# Nanobody mutations at an interface with methionine aminopeptidase

The target is methionine aminopeptidase from Pseudomonadota.

Target sequence, possibly a single domain: MAITIKTPEEIEKMRVAGQLAAEVLEMITPHVQEGITTDELNSICHDYIVHKQQAIPAPLNYNGFPKSICTSINHVVCHGIPGKRALKNGDIINIDVTVIKDGYHGDTSKMFLLAHHLLKQSTLSRLPTNACLLELTW

Starting nanobody, numbered sequentially along the chain: EVQLVESGGGVVQPGGSLRLSCVASRIAVSKLSIAWYRQTPGNQRDWLATITIGGDINYADSVKGRFTVSRDNAKNTVYLQMNSLRPEDTALYYCRDNYRGYWGQGTLVTVSS

Folding the sequences together gives this model.
């Protein structure tokens, strides 16, 4: 048995990779709404990871996995494959992001409930939000 | 940034039809995922249909069979053909670019006797 003590530099790279994964989830949150397909969520995340973060989406091509994130809708427990199904009111979706940066993995997931939240008053959001989809971060 | 302009709204009798247009500019419509929504006062926008970049089309259950989405790349336009219209279809109709989050300004459809 060998116990490996991480250097401060290695610990920082681990932290950065974790932060990058969390930032993907922050970025994708306003896109999680009725009418978007999980393929579209995958494409947005992929472009962000590869082009903005200069990182690698770990699921892509791992054991033949064909997409860059995992999207699990309703009864799917894990490792759901993004596809052509559009999200609908009442869906629960888990988005699982794993990125590789400088050889270190950052892994995080977030569960979204697509629910209409009907307020009798008046204040329609000025920004084009699908306010009905207000997602609740767990 | 993409700009989207809806048109084709108006007043129609129950059972009638209308075709809405969503004209895109600054980006070819073939590179857009466009979704249609509608909104009544005091309510959230309801999703109706999406046409993806690859041409896959999804409909909300409430309009499936009555509404049809199509895309005309030469006119840079996505259409929503609405048939068998009902009073509950009265709303402000919007198109949206799913990837960039931009909305058009909306076109009003009124279904009434």
């Amino acid at each position: 048995m060998a116990i490996t003590i991480k250097t401060p530099e290695e610990i920082e790279k681990m932290r950065v990779a974790g932060q990058l994964a969390a930032e993907v989830l922050e970025m994708i949150t306003p896109h999680v709404q009725e009418g978007i397909t999980t393929d579209e969520l995958n494409s947005i995340c992929h472009d962000y990871i590869v082009h903005k973060q200069q990182a690698i989406p770990a699921p892509l091509n791992y054991n033949g996995f064909p997409k860059s994130i995992c999207t699990s809708i309703n009864h799917v427990v894990c490792h759901g494959i993004p596809g052509k199904r559009a999200l609908k009111n009442g869906d629960i979706i888990n988005i699982d992001v794993t990125v590789i940066k400088d050889g270190y993995h950052g892994d995080t997931s977030k569960m979204f409930l697509l629910a209409h939240h009907l307020l009798k008053q008046s204040t329609l959001s000025r920004l084009p939000t699908n306010a009905c989809l207000l997602e609740l971060t767990w | 940034e993409v700009q989207l302009v809806e048109s084709g709204g108006g007043v129609v009798q129950p059972g009638g039809s209308l075709r809405l247009s969503c004209v895109a500019s600054r980006i070819a419509v073939s590179k857009l995922s466009i979704a249609w929504y509608r909104q009544t006062p005091g309510n959230q926008r309801d999703w109706l249909a999406t046409i993806t970049i690859g041409g896959d089309i999804n409909y909300a259950d409430s309009v499936k069979g009555r509404f049809t989405v199509s895309r005309d790349n030469a006119k840079n336009t996505v259409y929503l053909q609405m048939n068998s219209l009902r009073p509950e279809d009265t709303a402000l109709y919007y198109c949206r670019d799913n990837y960039r989050g931009y909305w058009g300004q909306g076109t009003l459809v009124t279904v009434s006797s």

All structures and mutation effects described here come from computational prediction, and none has been measured.

## The base of CDR3 and the edge of CDR2

R96->D, at the base of the binder's CDR3, is predicted to impair binding severely. In the parent sequence, at this stage the starting nanobody, R96 only grazes target P30 and Q33, yet the aspartate variant cannot be placed reliably on the target. The mutation shortens the side chain and reverses its charge. Either change could matter, but such faint contacts do not explain so large a loss.

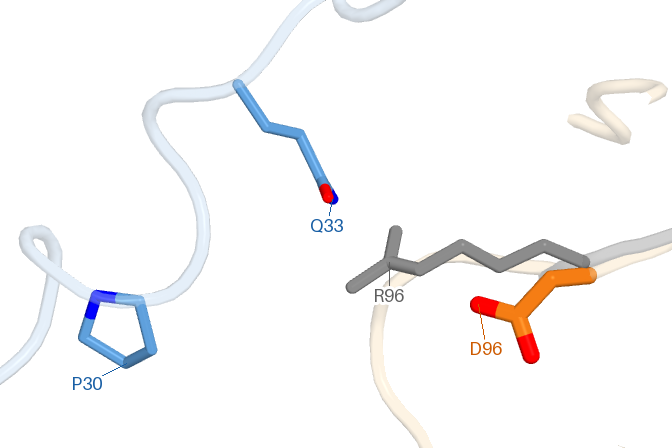
R96->D is overlaid on the parent pose near target P30 and Q33, with the old side chain in gray, the new one in orange and target residues in blue. Dashes in these pictures mark polar contacts in a single prediction; the text goes by what most predictions agree on, which may be fewer bonds.

A variant combining N58->Y in CDR2 with R96->S is predicted to bind far worse. Binder N58 hydrogen-bonds to the backbone of target K84 and A86 and rests against A86, while R96 lies near target P30 and Q33. With both replaced, no dependable binding mode emerges. A bulky phenol may be a poor substitute for a small amide against the target loop, although the two mutations cannot be judged separately here.

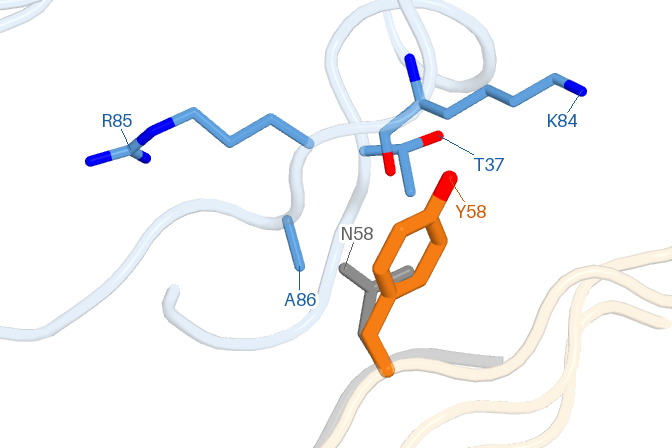
N58->Y is superimposed on the parent pose beside target T37, K84, R85 and A86.

Together, the CDR3 mutations R96->Y and N98->T are predicted to diminish binding. They replace the arginine near target P30 and Q33 and the asparagine that hydrogen-bonds to the backbone of target G35. Threonine is polar but has less reach than asparagine and may miss that backbone. The variant's position is uncertain, however, and either mutation could be responsible.

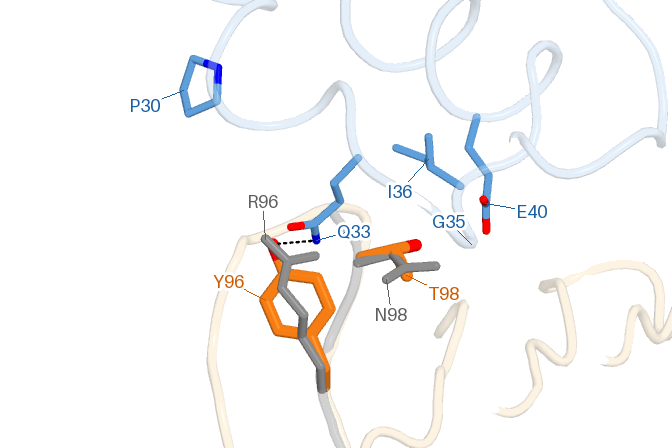
R96->Y and N98->T appear with target P30, Q33, G35, I36 and E40.

On its own, N58->I is predicted to impair binding greatly. Isoleucine is close to asparagine in size, but its side chain cannot hydrogen-bond to the backbone of target K84 and A86, and the complex is no longer well defined. This suggests that the target loop needs a polar partner and that hydrophobic contact with A86 is not enough.

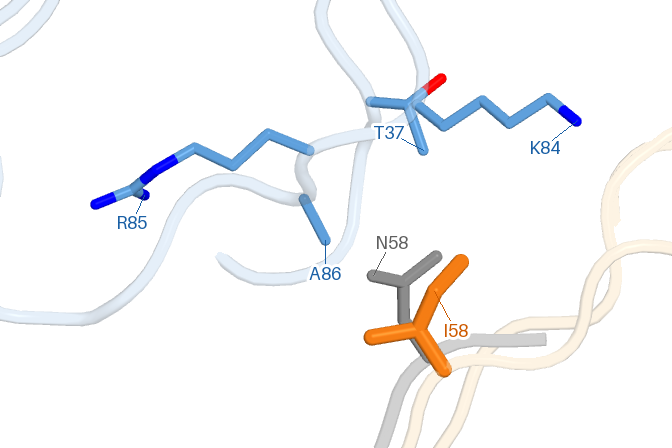
N58->I is shown beside target T37, K84, R85 and A86.

With R96->F as its only mutation, the nanobody is predicted to bind much worse. A neutral, rigid ring replaces the flexible cation near target P30 and Q33, and no trustworthy pose results. Because phenylalanine adds no negative charge, the earlier aspartate result may reflect the loss of arginine itself.

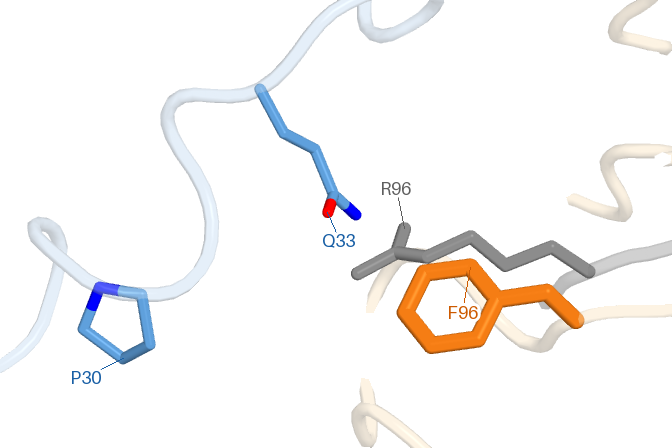
R96->F is drawn with target P30 and Q33.

The CDR2 mutation N58->V is predicted to diminish binding sharply. Valine, like isoleucine, branches close to the main chain and offers no side-chain hydrogen bond to target K84 or A86, and this variant also lacks a settled placement. Since the smaller residue brings no rescue, bulk alone is an unlikely explanation.

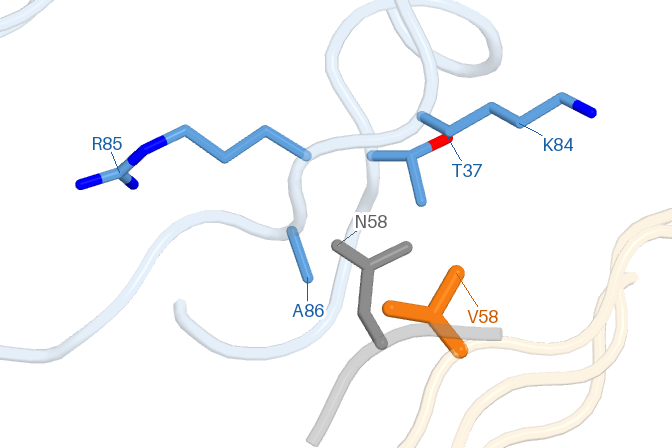
N58->V appears alongside target T37, K84, R85 and A86.

## CDR3 and CDR2 against the target's loops and helices

Pairing N98->P with Y99->F in CDR3 is predicted to impair binding heavily. In the parent sequence, still the starting nanobody, N98 bonds to the backbone of target G35. Binder Y99 lies against target helix residues E40, S43 and I44, and its backbone hydrogen-bonds to target H31. The variant has no reliable pose. Proline removes the amide and restricts the loop's shape, while phenylalanine removes a hydroxyl, and any of these changes could contribute.

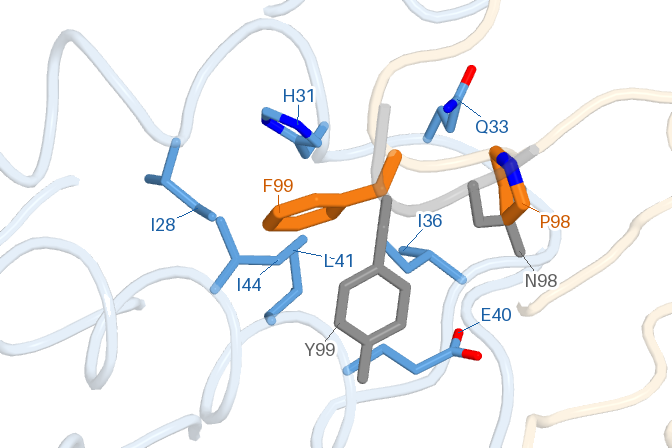
N98->P and Y99->F are laid onto the parent pose among target residues including H31, I36, E40 and I44.

The variant carrying T52->S in CDR2 and N98->Y in CDR3 is predicted to bind far worse. Binder T52 makes only marginal contact with target T37 and E40, whereas N98 supplies a hydrogen bond to target G35. A large ring might not fit where that amide sits, but the new arrangement is too uncertain to show this, and the serine may share responsibility.

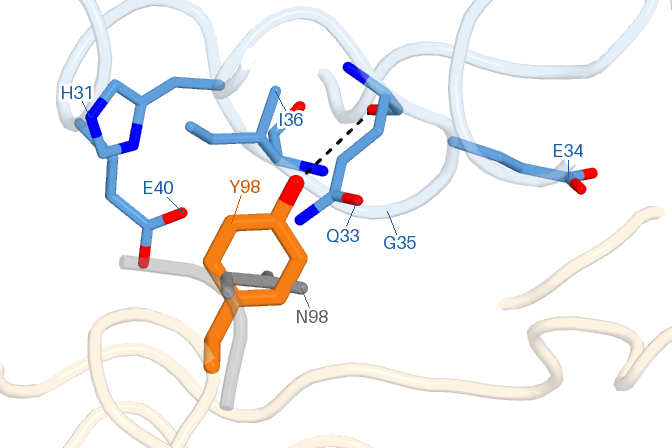
N98->Y is shown with target H31, Q33, E34, G35, I36 and E40.

Introducing N58->D alone is predicted to diminish binding greatly. Aspartate keeps the shape of asparagine but is negatively charged and cannot donate a side-chain hydrogen bond. The parent's bonds to target K84 and A86 give way to a poorly defined complex. Taken with isoleucine and valine, this result suggests that the target backbone needs the hydrogen-bond donor of a compact amide.

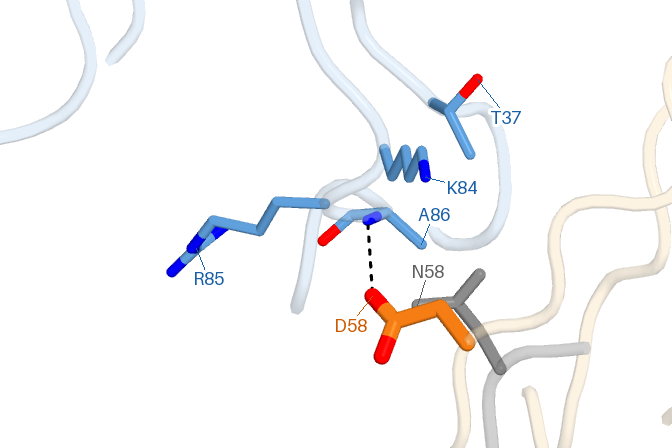
N58->D is drawn next to target T37, K84, R85 and A86.

G101->L, in CDR3, is predicted to improve binding. Glycine makes no consistent contact with the target, whereas leucine settles against P30 and H31 in a target helix. Elsewhere, binder T52 now rests against target E40, and binder R96 gains a hydrogen bond to target Q33. The leucine probably covers previously unused surface and may steady the neighbouring contacts. This variant becomes the parent sequence.

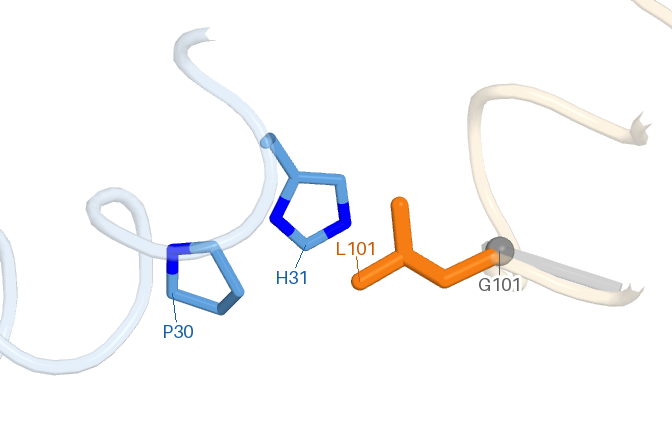
G101->L appears beside target P30 and H31.

## The binding face across all three CDRs

Combining S33->T in CDR1 with R96->W is predicted to impair binding severely. In the parent sequence, binder S33 hydrogen-bonds to target E40 and binder R96 to target Q33. Neither bond can be assessed in the variant, which has no dependable placement. The outcome agrees with the other replacements of R96, although the extra methyl group of threonine may also play a part.

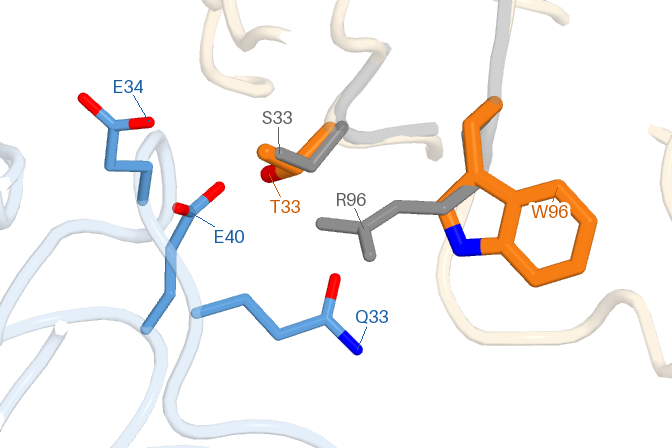
S33->T and R96->W are overlaid on the parent pose with target Q33, E34 and E40.

The CDR2 mutation I57->T is predicted to leave binding about the same. Although its binder neighbours D56 and N58 both engage target K84, position 57 makes no lasting target contact as either isoleucine or threonine. That probably explains why the change in polarity is tolerated. The mutation is not carried forward.

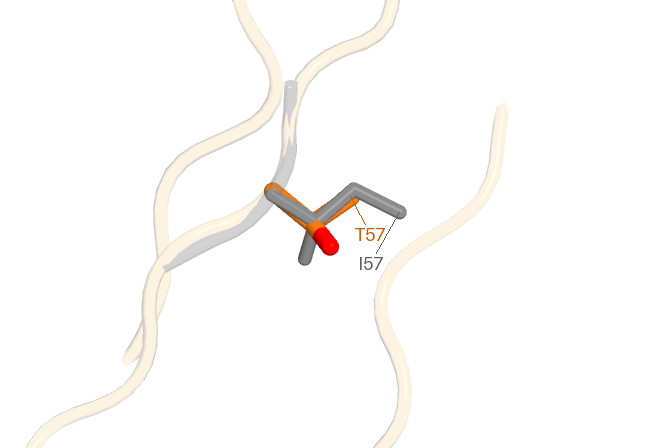
I57->T is shown with no target residue close enough to be drawn.

With T50->S in CDR2 and L101->V in CDR3, the nanobody is predicted to bind much worse. Serine retains the hydrogen bond from position 50 to the backbone of target G35. The shorter valine still touches target P30 but no longer H31, and binder N58 loses its bond to the backbone of target K84. Reduced reach at position 101 is a plausible cause, though removing the methyl group of T50 could also loosen CDR2.

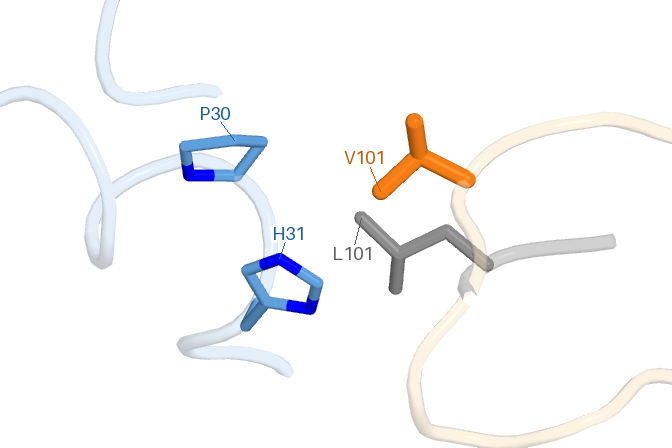
L101->V is shown near target P30 and H31, with the parent binder laid onto the variant's pose.

R96->E is predicted to diminish binding sharply. The arginine that hydrogen-bonds to target Q33 becomes an acid, and the binder's position is again unresolved. Repulsion from nearby target E34 is conceivable, but it would not account for the result with neutral phenylalanine. A need for arginine's combination of length, positive charge and hydrogen-bond donors fits the whole series better.

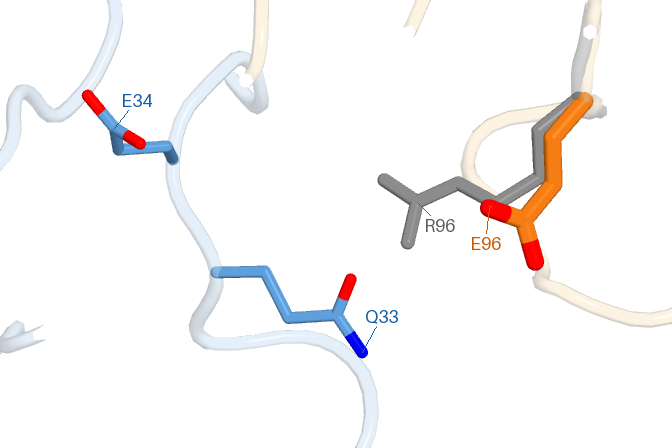
R96->E is superimposed on the parent pose beside target Q33 and E34.

The CDR1 pair V29->S and S33->Q is predicted to boost binding. Binder position 29 has no persistent target contact before or after. At binder position 33, serine's hydrogen bond to target E40 is exchanged for glutamine's bonds to the backbone and side chain of target T37, along with packing against T37 and E40.

Other contacts shift as well. Binder W47 gains contact with target K88 and binder N98 with target I36, while binder T52 loses its packing against target E40 and binder D97 comes close to the like charge of E40. The longer reach of glutamine is the most visible explanation for the gain, but neither mutation is tested alone. Both enter the parent sequence.

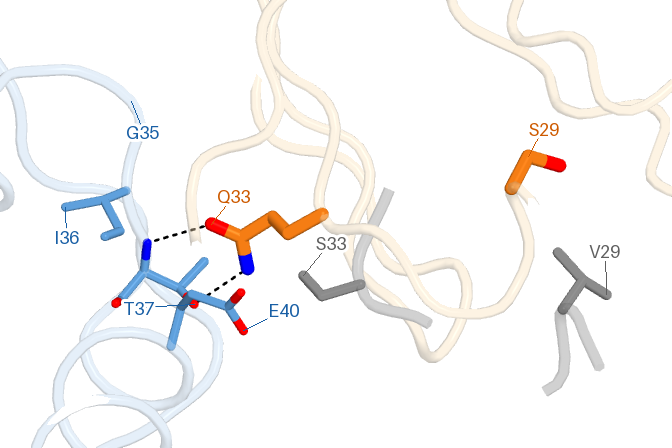
V29->S and S33->Q appear with target G35, I36, T37 and E40.

A variant with Y59->F in CDR2 is predicted to bind about as well as the parent sequence. Either ring only brushes target K88, so the hydroxyl appears to add little at the interface. The parent sequence keeps Y59.

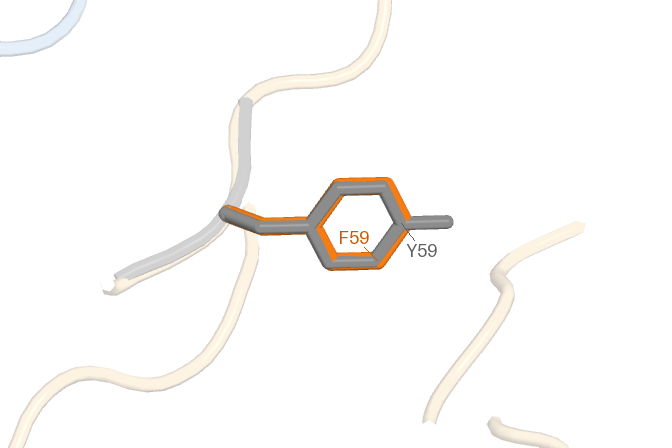
Y59->F is shown without target residues, as none is near enough to be drawn.

## The interface as a whole

The best design carries V29->S, S33->Q and G101->L. It is predicted to bind far better than the starting nanobody, and its interface is modelled with moderate confidence.

Final sequence: EVQLVESGGGVVQPGGSLRLSCVASRIASSKLQIAWYRQTPGNQRDWLATITIGGDINYADSVKGRFTVSRDNAKNTVYLQMNSLRPEDTALYYCRDNYRLYWGQGTLVTVSS

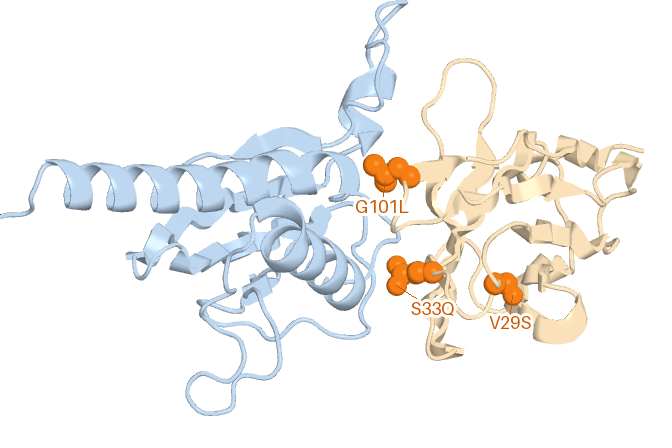
The final complex shows the target in pale blue and the binder in pale orange, with side chains that differ from the start as orange spheres.

The predictions favor a binder that hydrogen-bonds to the exposed backbone of two target loops. Binder Y37 meets target E34, binder T50 and N98 meet target G35, and binder N58 meets target K84 and A86. Around these bonds, the aromatic framework residue W47 spans both loops, and binder D56 forms a salt bridge with target K84. Binder Y99 lies against target E40 and I44 and hydrogen-bonds to target H31 and D47. Binder Y37, W47 and D56 are never mutated, and T50, N98 and Y99 change only in pairs, so the case for them rests mainly on the modelled contacts.

The clearest predicted preferences in the binder are a small neutral amide at 58, arginine at 96, and a hydrophobic side chain at 101 that, like leucine, reaches both target P30 and H31. Glutamine at 33, facing target T37, is favored in combination with serine at 29. Positions 57 and 59 tolerate the mutations tried without benefit. The predictions argue against branched hydrophobic or acidic residues at 58, against acidic or aromatic residues at 96, and against trimming positions 50 and 101 together. Less certainly, they also discourage replacing the asparagine at 98.